Side-chain changes in a minibinder against a fungal HIRAN domain

The site on this HIRAN domain-containing protein from Mortierellaceae is largely helical, with aliphatic and aromatic side chains lying among acidic and basic ones. A binder must cover the nonpolar surface without leaving the neighbouring charges stranded from water or a polar partner. All structures and binding effects described here are computed predictions, not measurements.

Target sequence: MKQAGPPTIPKSIKRFISIDYYDKLDAAGKEIYLKGVKDAVEKLDEMAENILVDKYTSLNLAPFAMDITFVGMQFRGRHAFRESDVVTLERDFLNEYDEYAVKVLVEKGGQKVHVAYVTKDDAKALRRYRDFEKAPLQFLKIFPQSARYRITIQ

Starting binder sequence: SKKKLFKKRRKLVKLLLYSFEHYSFLVQKGLNSKKAKKEVEKVLKEVSKVFSPSEKIELYAQIYNQFLENGDKENADRFSKLIEEYQ

Predicted starting complex, target first:
């Protein structure tokens, strides 16, 4: 009966491991090496996503659209969204509960006023698109405690 | 399809980053890097099949900036040289 090889090397990083180098390390060294490779792969995945969100790796994609929902207006002055509103999105990197939170700003008298948040699920979907803050927004409809817009990302 | 092309490009960008990082590690440790170098060359050829020359220059410039921001000067230099080959 053939046994699997010696390592507990995760499949996700196996092809980026030098087995010859790994085999020469003691147990502590093996752990450090594997952690280092895992951390590097995670960093490279982040780099790849940043690059893919930039416009040139998606140049051949048509603009895609998704419907997103704004909530929380009842806590921020009860703004009633209208088609005529000039709406922009802004990442709220300093949000203590959700670093990926997205603020909804409405232009009032030449100032941008924070009136709502994008829902957590929609904000999570947007996080991978670096330029979503510049993307056009189209008013769709309003509900008692939410508003629905279409965002088109190029 | 456009979705299929995007998935292919995403896979290649990841593979490009992974192959350079692995190759750089082996070189830095003084280990046998011939196989890793051949993998880098293979991935670069695949990138050329999917990205136009102008798209490649922009891609390589973005990778260069990312490696610089992360303090990986060796890989940043490798991508700088790739960009120079197109100028």
């Amino acid at each position: 009966m053939k046994q699997a090889g010696p390592p507990t090397i995760p499949k996700s990083i196996k092809r980026f491991i030098s087995i010859d180098y790994y085999d020469k390390l003691d147990a502590a060294g093996k752990e450090i090496y594997l952690k280092g490779v895992k951390d590097a792969v995670e960093k490279l995945d982040e780099m790849a996503e940043n690059i893919l969100v930039d416009k040139y790796t998606s140049l051949n994609l048509a603009p895609f659209a998704m419907d997103i929902t704004f909530v929380g207006m009842q806590f921020r002055g009860r703004h009633a969204f209208r088609e005529s509103d000039v709406v922009t999105l802004e990442r709220d990197f300093l949000n203590e509960y959700d670093e990926y939170a997205v603020k909804v700003l409405v232009e009032k008298g030449g100032q941008k006023v924070h009136v709502a948040y994008v829902t957590k699920d929609d904000a999570k979907a947007l996080r991978r698109y670096r330029d979503f803050e510049k993307a056009p927004l189209q008013f769709l409809k309003i509900f008692p405690q939410s508003a629905r817009y279409r965002i088109t990302i190029q | 399809s456009k979705k299929k092309l995007f998935k292919k490009r995403r896979k290649l960008v990841k593979l490009l980053l992974y192959s350079f990082e692995h190759y750089s590690f082996l070189v830095q440790k003084g280990l046998n890097s011939k196989k890793a170098k051949k993998e880098v060359e293979k991935v670069l050829k695949e990138v050329s099949k999917v990205f136009s020359p102008s798209e490649k220059i922009e891609l390589y410039a973005q990778i260069y900036n990312q490696f610089l921001e992360n303090g990986d000067k060796e890989n940043a230099d490798r991508f700088s040289k790739l960009i120079e080959e197109y100028q």

The 87-residue binder meets the target mainly through its first and third helices. Each design mutates the parent sequence, meaning the best binder so far, and is compared with it. Mutations always refer to the binder.

F25M+L31Y changes F25 in the first helix, which rests on target Y21 and Y33, and L31 in the following loop, which also touches target Y21. Following these mutations, the binder is predicted to bind more weakly. No reliable pose emerges. Losing the ring at 25 or crowding the loop could be responsible, but the effects cannot be separated.

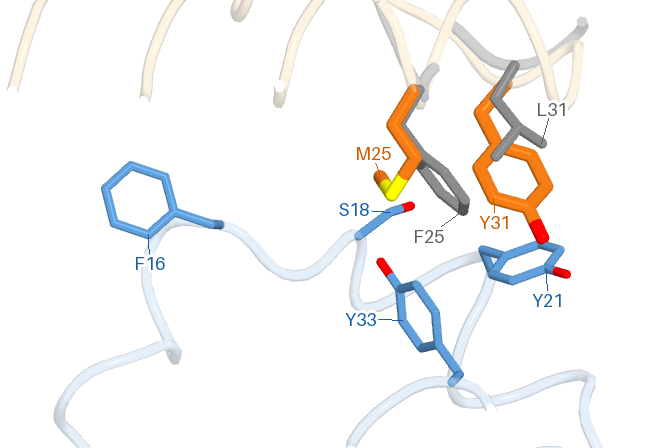
F25M+L31Y overlaid on the parent pose near target Y21 and Y33, with old side chains gray, new ones orange and target residues blue. Here and below, any dashes link polar atoms that lie close in one sampled model; only those that persist from model to model count as bonds in the text.

S19Q lengthens a first-helix serine that only grazes target F16. Compared with the parent sequence, this design shows essentially no change in predicted affinity. The glutamine remains just as peripheral. Elsewhere, binder R10 packs against target E49 and binder E58 forms a salt bridge with target K55, without evident benefit.

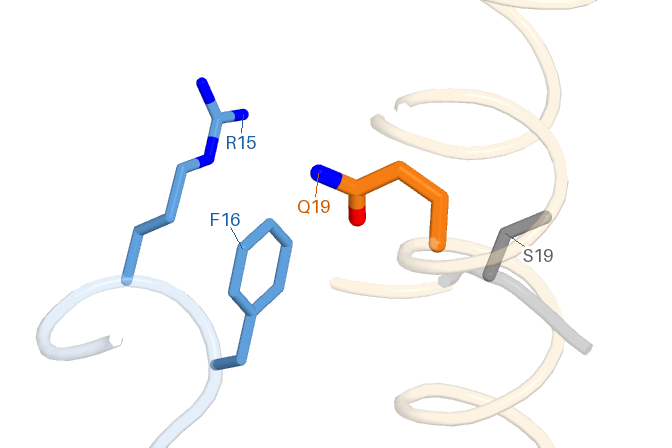
S19Q beside target R15 and F16.

N70Q extends a third-helix amide that scarcely reaches target K43 and M47. The variant is modelled to bind about as tightly as the parent sequence. The extra methylene lets it pack against both residues, but this probably buries too little surface to matter.

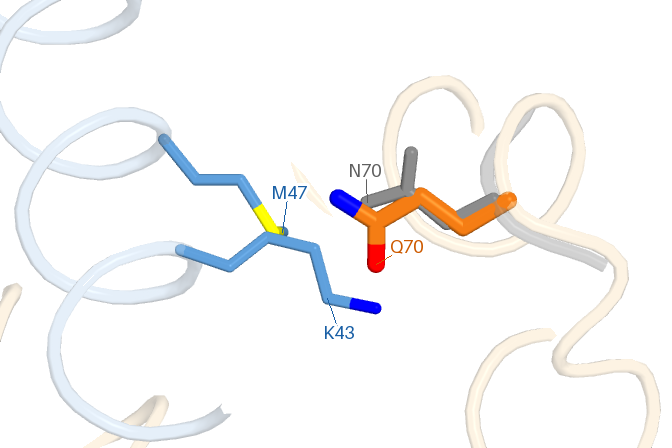
N70Q with target K43 and M47, the parent overlaid on the new pose.

K29M replaces a lysine at the end of the first helix that brushes target Y21. This variant is expected to bind on par with the parent sequence. Methionine settles against the tyrosine ring, though a contact at the rim of the site may be worth little.

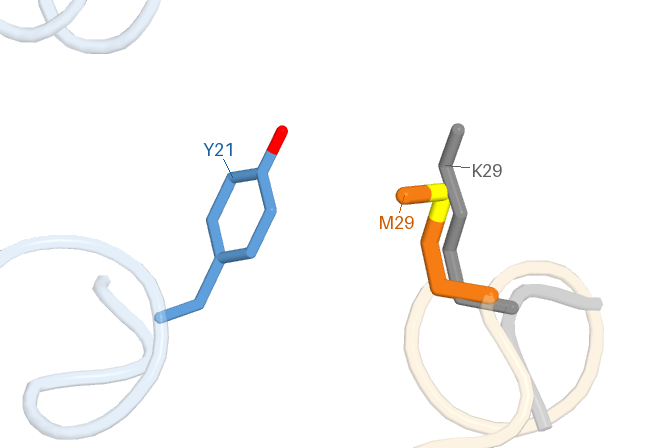
K29M with target Y21, the parent overlaid on the new pose.

L17W alters a leucine midway along the first helix, lying against target L44, M47 and A48. Predicted affinity is compromised, and the binder can no longer be placed with confidence. The fused rings of tryptophan may be too bulky to fit between the helices.

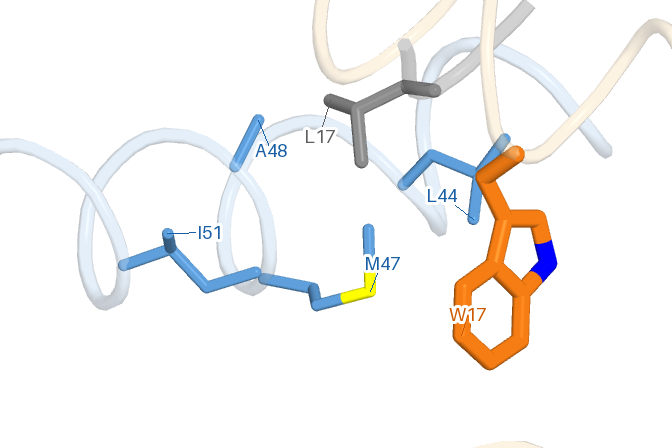
L17W among target L44, M47, A48 and I51.

H22V replaces a first-helix histidine that packs on target F16 and I17 and hydrogen-bonds to the F16 backbone. Computed binding worsens, and the pose becomes uncertain. Valine cannot make that hydrogen bond and may be too short to compensate through packing.

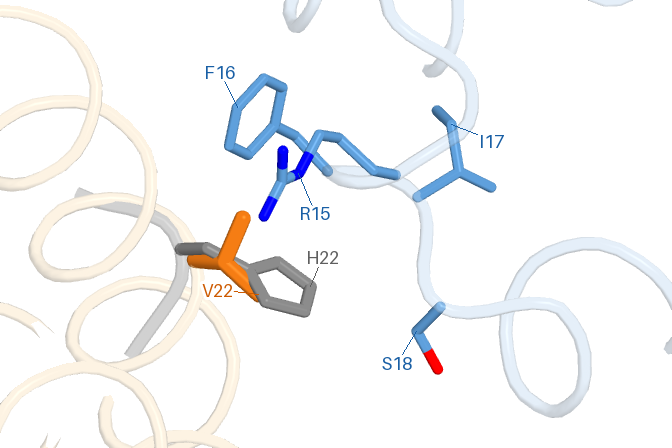
H22V overlaid on the parent pose near target R15, F16, I17 and S18.

K14Y replaces a first-helix lysine that touches target A48 and forms a salt bridge with target E49. With this mutation, the binder is predicted to bind more strongly. The pose shifts, and the tyrosine lies across target D45, A48 and L52 while hydrogen-bonding to E49. A broad ring with a polar tip plausibly suits this mixed surface better than a flexible, charged chain. K14Y enters the parent sequence.

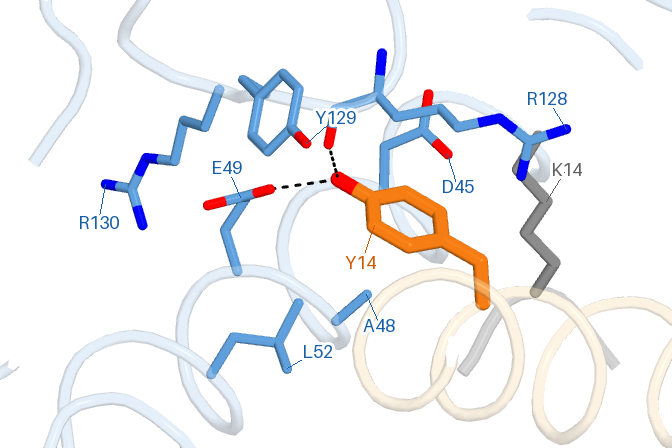
K14Y near target D45, A48, E49 and L52.

L59Y enlarges a third-helix leucine that, in the current pose, lightly touches target I51 and Y56. Relative to the parent sequence, the design shows a large loss of predicted affinity. No dependable complex is obtained. The sparse original contacts do not explain this, although the larger ring could disturb the binder's own packing.

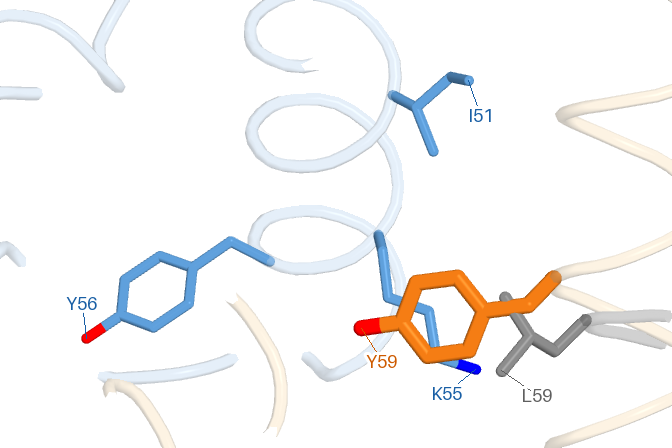
L59Y near target I51, K55 and Y56.

R9Y changes a first-helix arginine with no stable contact to the target. The variant is modelled to bind more tightly than the parent sequence. The tyrosine packs against target L52 and K55, and the pose moves again: binder F6 gains target L52, K55 and L59, while binder L17 leaves target L44. The ring probably helps by covering the leucine and the hydrocarbon stem of the lysine. R9Y is carried forward.

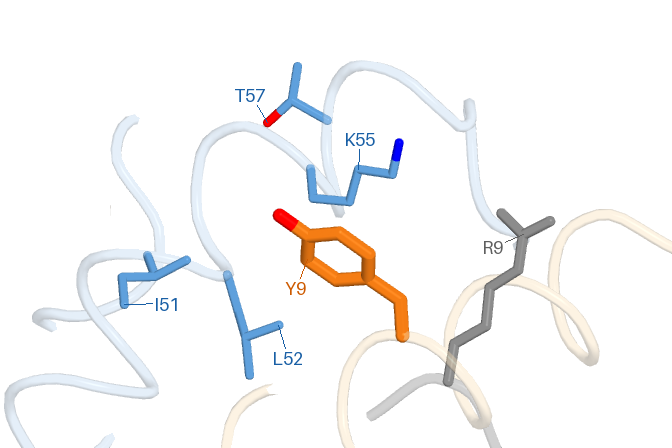
R9Y near target I51, L52, K55 and T57.

L17I swaps the leucine, now resting on target M47 and A48, for its isomer. Much weaker binding than that of the parent sequence is expected. Isoleucine keeps those contacts and adds target L44, while binder K29 loses target Y21, changes that hardly account for so large a drop. Branching next to the backbone may fit poorly at this point in the helix.

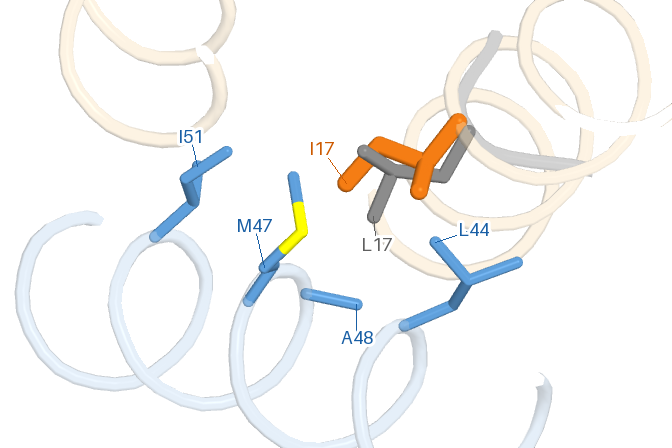
L17I among target L44, M47, A48 and I51.

Y18R+L31I changes first-helix Y18, which packs on target F16 and L44 and hydrogen-bonds to target D45, along with the loop leucine on target Y21. Predicted affinity is severely compromised, with no trustworthy pose. Arginine could in principle pair with D45 but may cover the nonpolar residues poorly. The loop mutation could also contribute.

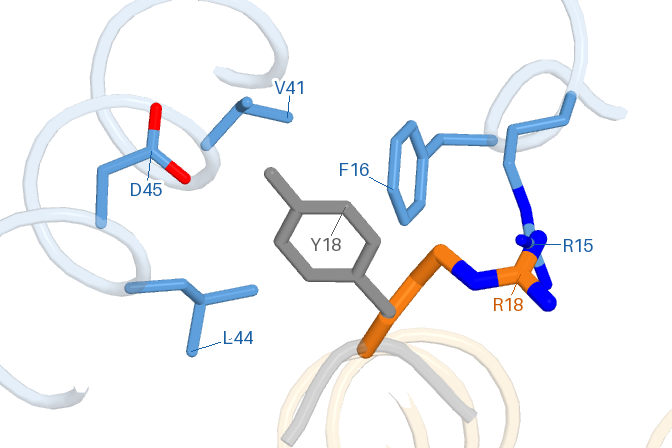
Y18R overlaid on the parent pose near target R15, F16, V41, L44 and D45.

Q62E puts a charge on a third-helix glutamine that lies against target I51. Computed binding holds steady. Glutamate keeps that contact but sits near the like-charged target D54, and binder I63 loses its own contact with I51. Exposure to water may soften the repulsion.

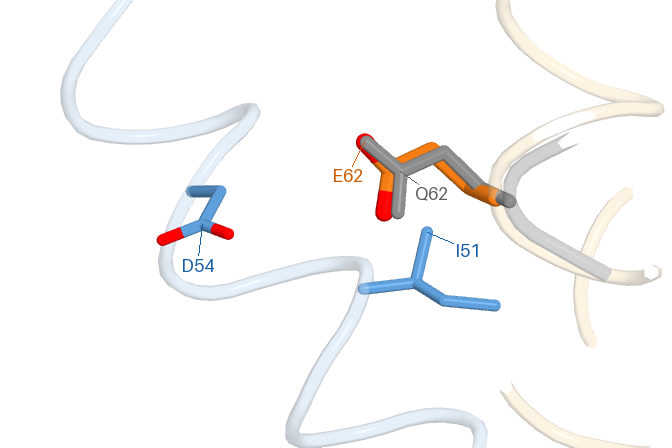
Q62E beside target I51 and D54.

F6Q+F67Y changes first-helix F6, nestled among target L52, K55, Y56, L59 and L61, and third-helix F67, which touches target M47. After these mutations, the binder is predicted to bind far more weakly. Its position is left unresolved. A polar amide is a poor chemical match for the largely hydrophobic pocket around F6, though the added hydroxyl at 67 may share the blame.

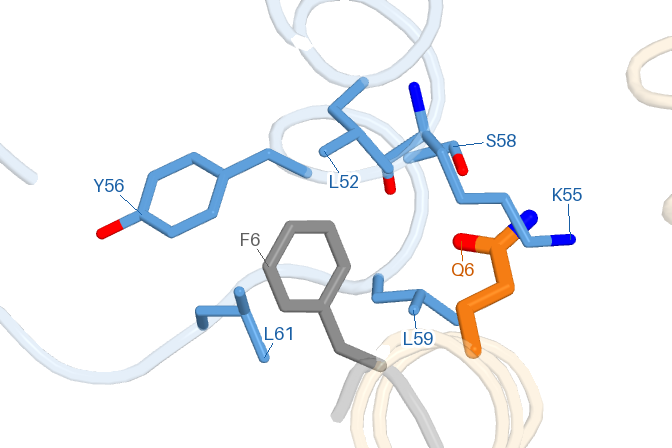
F6Q overlaid on the parent pose near target L52, K55, Y56, L59 and L61.

Y14F removes the hydroxyl from the tyrosine now lying on target D45 and A48. Against the parent sequence, the design shows a large loss of predicted affinity. The pose shifts, placing the ring on target F16, V41, L44 and D45. Binder R10 gains a salt bridge to target D45 and binder Y18 a hydrogen bond to the target F16 backbone, but binder F6 and Y9 lose target K55, and binder V13 loses target I51. The hydroxyl may help hold the helix in register, although its earlier bond to target E49 is not seen in the current parent.

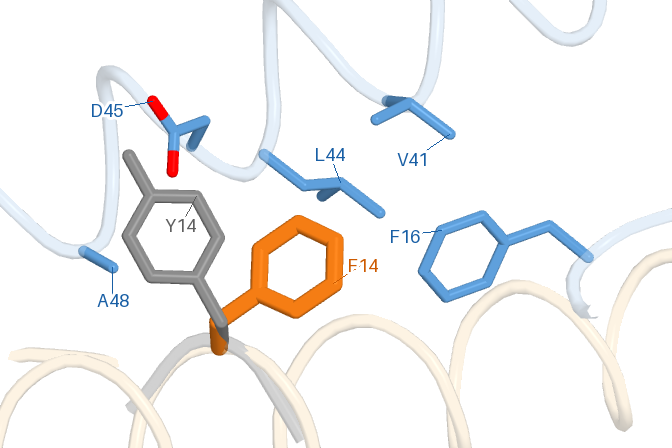
Y14F with target F16, V41, L44, D45 and A48, the parent overlaid on the new pose.

E21Y+H22I changes adjacent first-helix residues, a glutamate touching target L44 and a histidine that now only packs on target F16. The variant is modelled to bind more tightly than the parent sequence. The new tyrosine spans target F16, A40 and L44, and isoleucine retains the contact with F16. Replacing a charge with a ring plausibly suits this nonpolar patch. Unlike the earlier valine, the longer isoleucine replaces a histidine that has already lost its backbone hydrogen bond. Neither mutation can be credited alone, and both are kept.

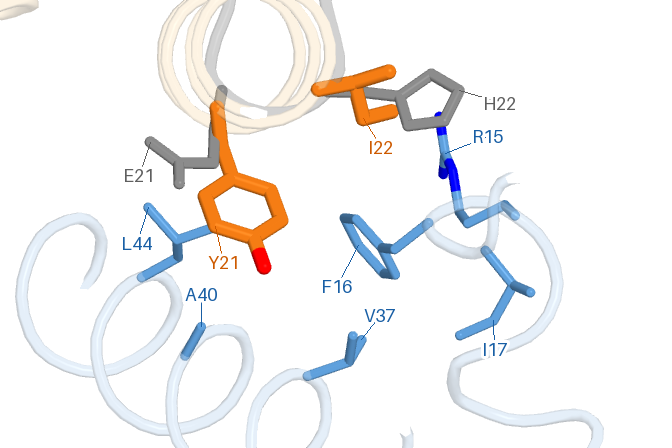
E21Y+H22I near target F16, I17, A40 and L44.

Y9F strips the hydroxyl from the tyrosine lying on target I51, L52 and K55. Binding is expected to be on par with the parent sequence. Phenylalanine preserves those contacts, although binder V13 loses target L52. The ring appears to be what counts at position 9.

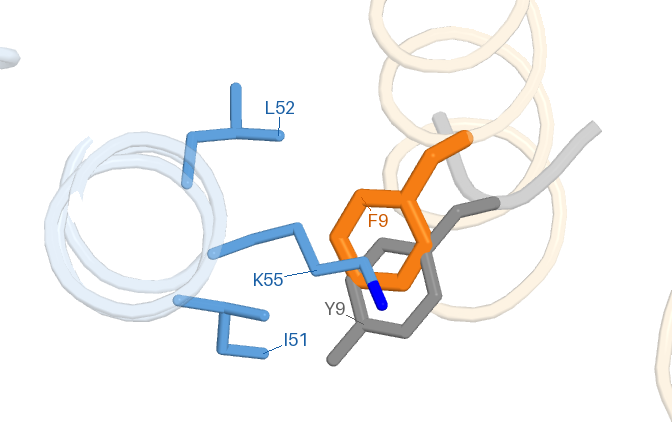
Y9F against target I51, L52 and K55.

L26E makes an acid of a first-helix leucine that just reaches target S18. Predicted affinity is essentially unaltered. Glutamate packs against S18 and hydrogen-bonds to it, and binder F25 also gains S18, while binder Y21 loses target F16. These gains and losses may cancel.

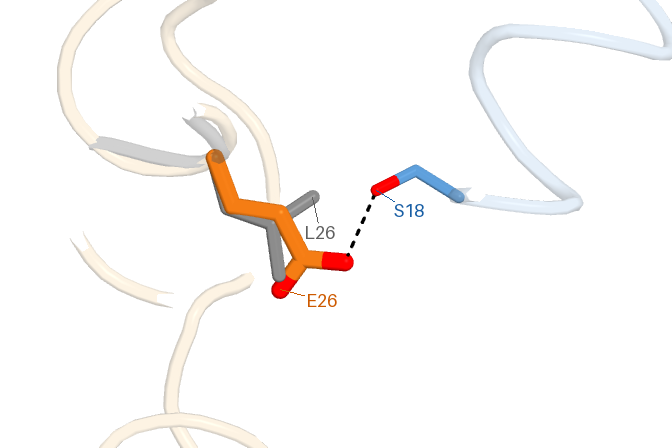
L26E beside target S18, the parent overlaid on the new pose.

F6W+L17F enlarges both F6, in the pocket of target L52, K55, Y56, L59 and L61, and L17, on target M47 and A48. Computed binding stays about level. Tryptophan keeps the pocket contacts except L61, phenylalanine adds target L44 and I51, and binder K2 loses a hydrogen bond to the target L59 backbone. Both rings seem to be accommodated, though opposing effects could be hidden in the pair.

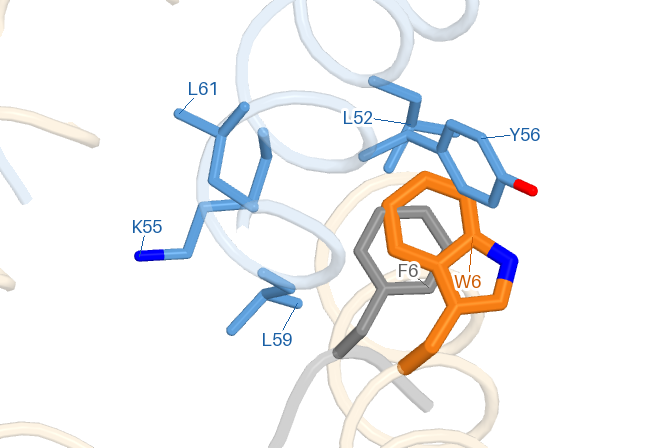
F6W among target L52, K55, Y56, L59 and L61.

The best design overall is R9Y+K14Y+E21Y+H22I. It is predicted to bind far better than the starting binder, with a confidently modelled interface.

Final binder sequence: SKKKLFKKYRKLVYLLLYSFYIYSFLVQKGLNSKKAKKEVEKVLKEVSKVFSPSEKIELYAQIYNQFLENGDKENADRFSKLIEEYQ

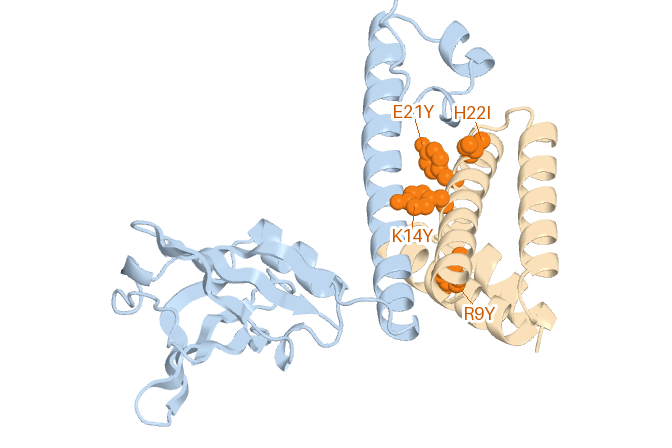
The final complex, with the target pale blue, the binder pale orange and side chains that differ from the start as orange spheres.

The predictions favor a binder whose first helix lays aromatic and aliphatic side chains along the target. Position 6 appears to want a large hydrophobic ring for the pocket around target L52, Y56 and L59, and position 9 takes tyrosine or phenylalanine against target L52 and K55. Position 14, beside target D45 and A48, needs tyrosine rather than phenylalanine. Leucine suits position 17 over target M47 and A48, with phenylalanine tolerated alongside F6W. Binder Y18, which hydrogen-bonds to target D45, joins the Y21 and I22 pair in covering the patch around target F16 and L44. Binder F25 and L31 are best left on target Y21, and binder F67 on target M47, although these residues, like F6 and Y18, are tested only in pairs.

The predictions disfavor tryptophan or isoleucine at 17, valine alone at 22 and tyrosine at binder position 59. The substitutions tried at binder positions 19, 26, 29, 62 and 70 change little, so added contacts at the edges seem to offer less than well-fitted rings along the first helix.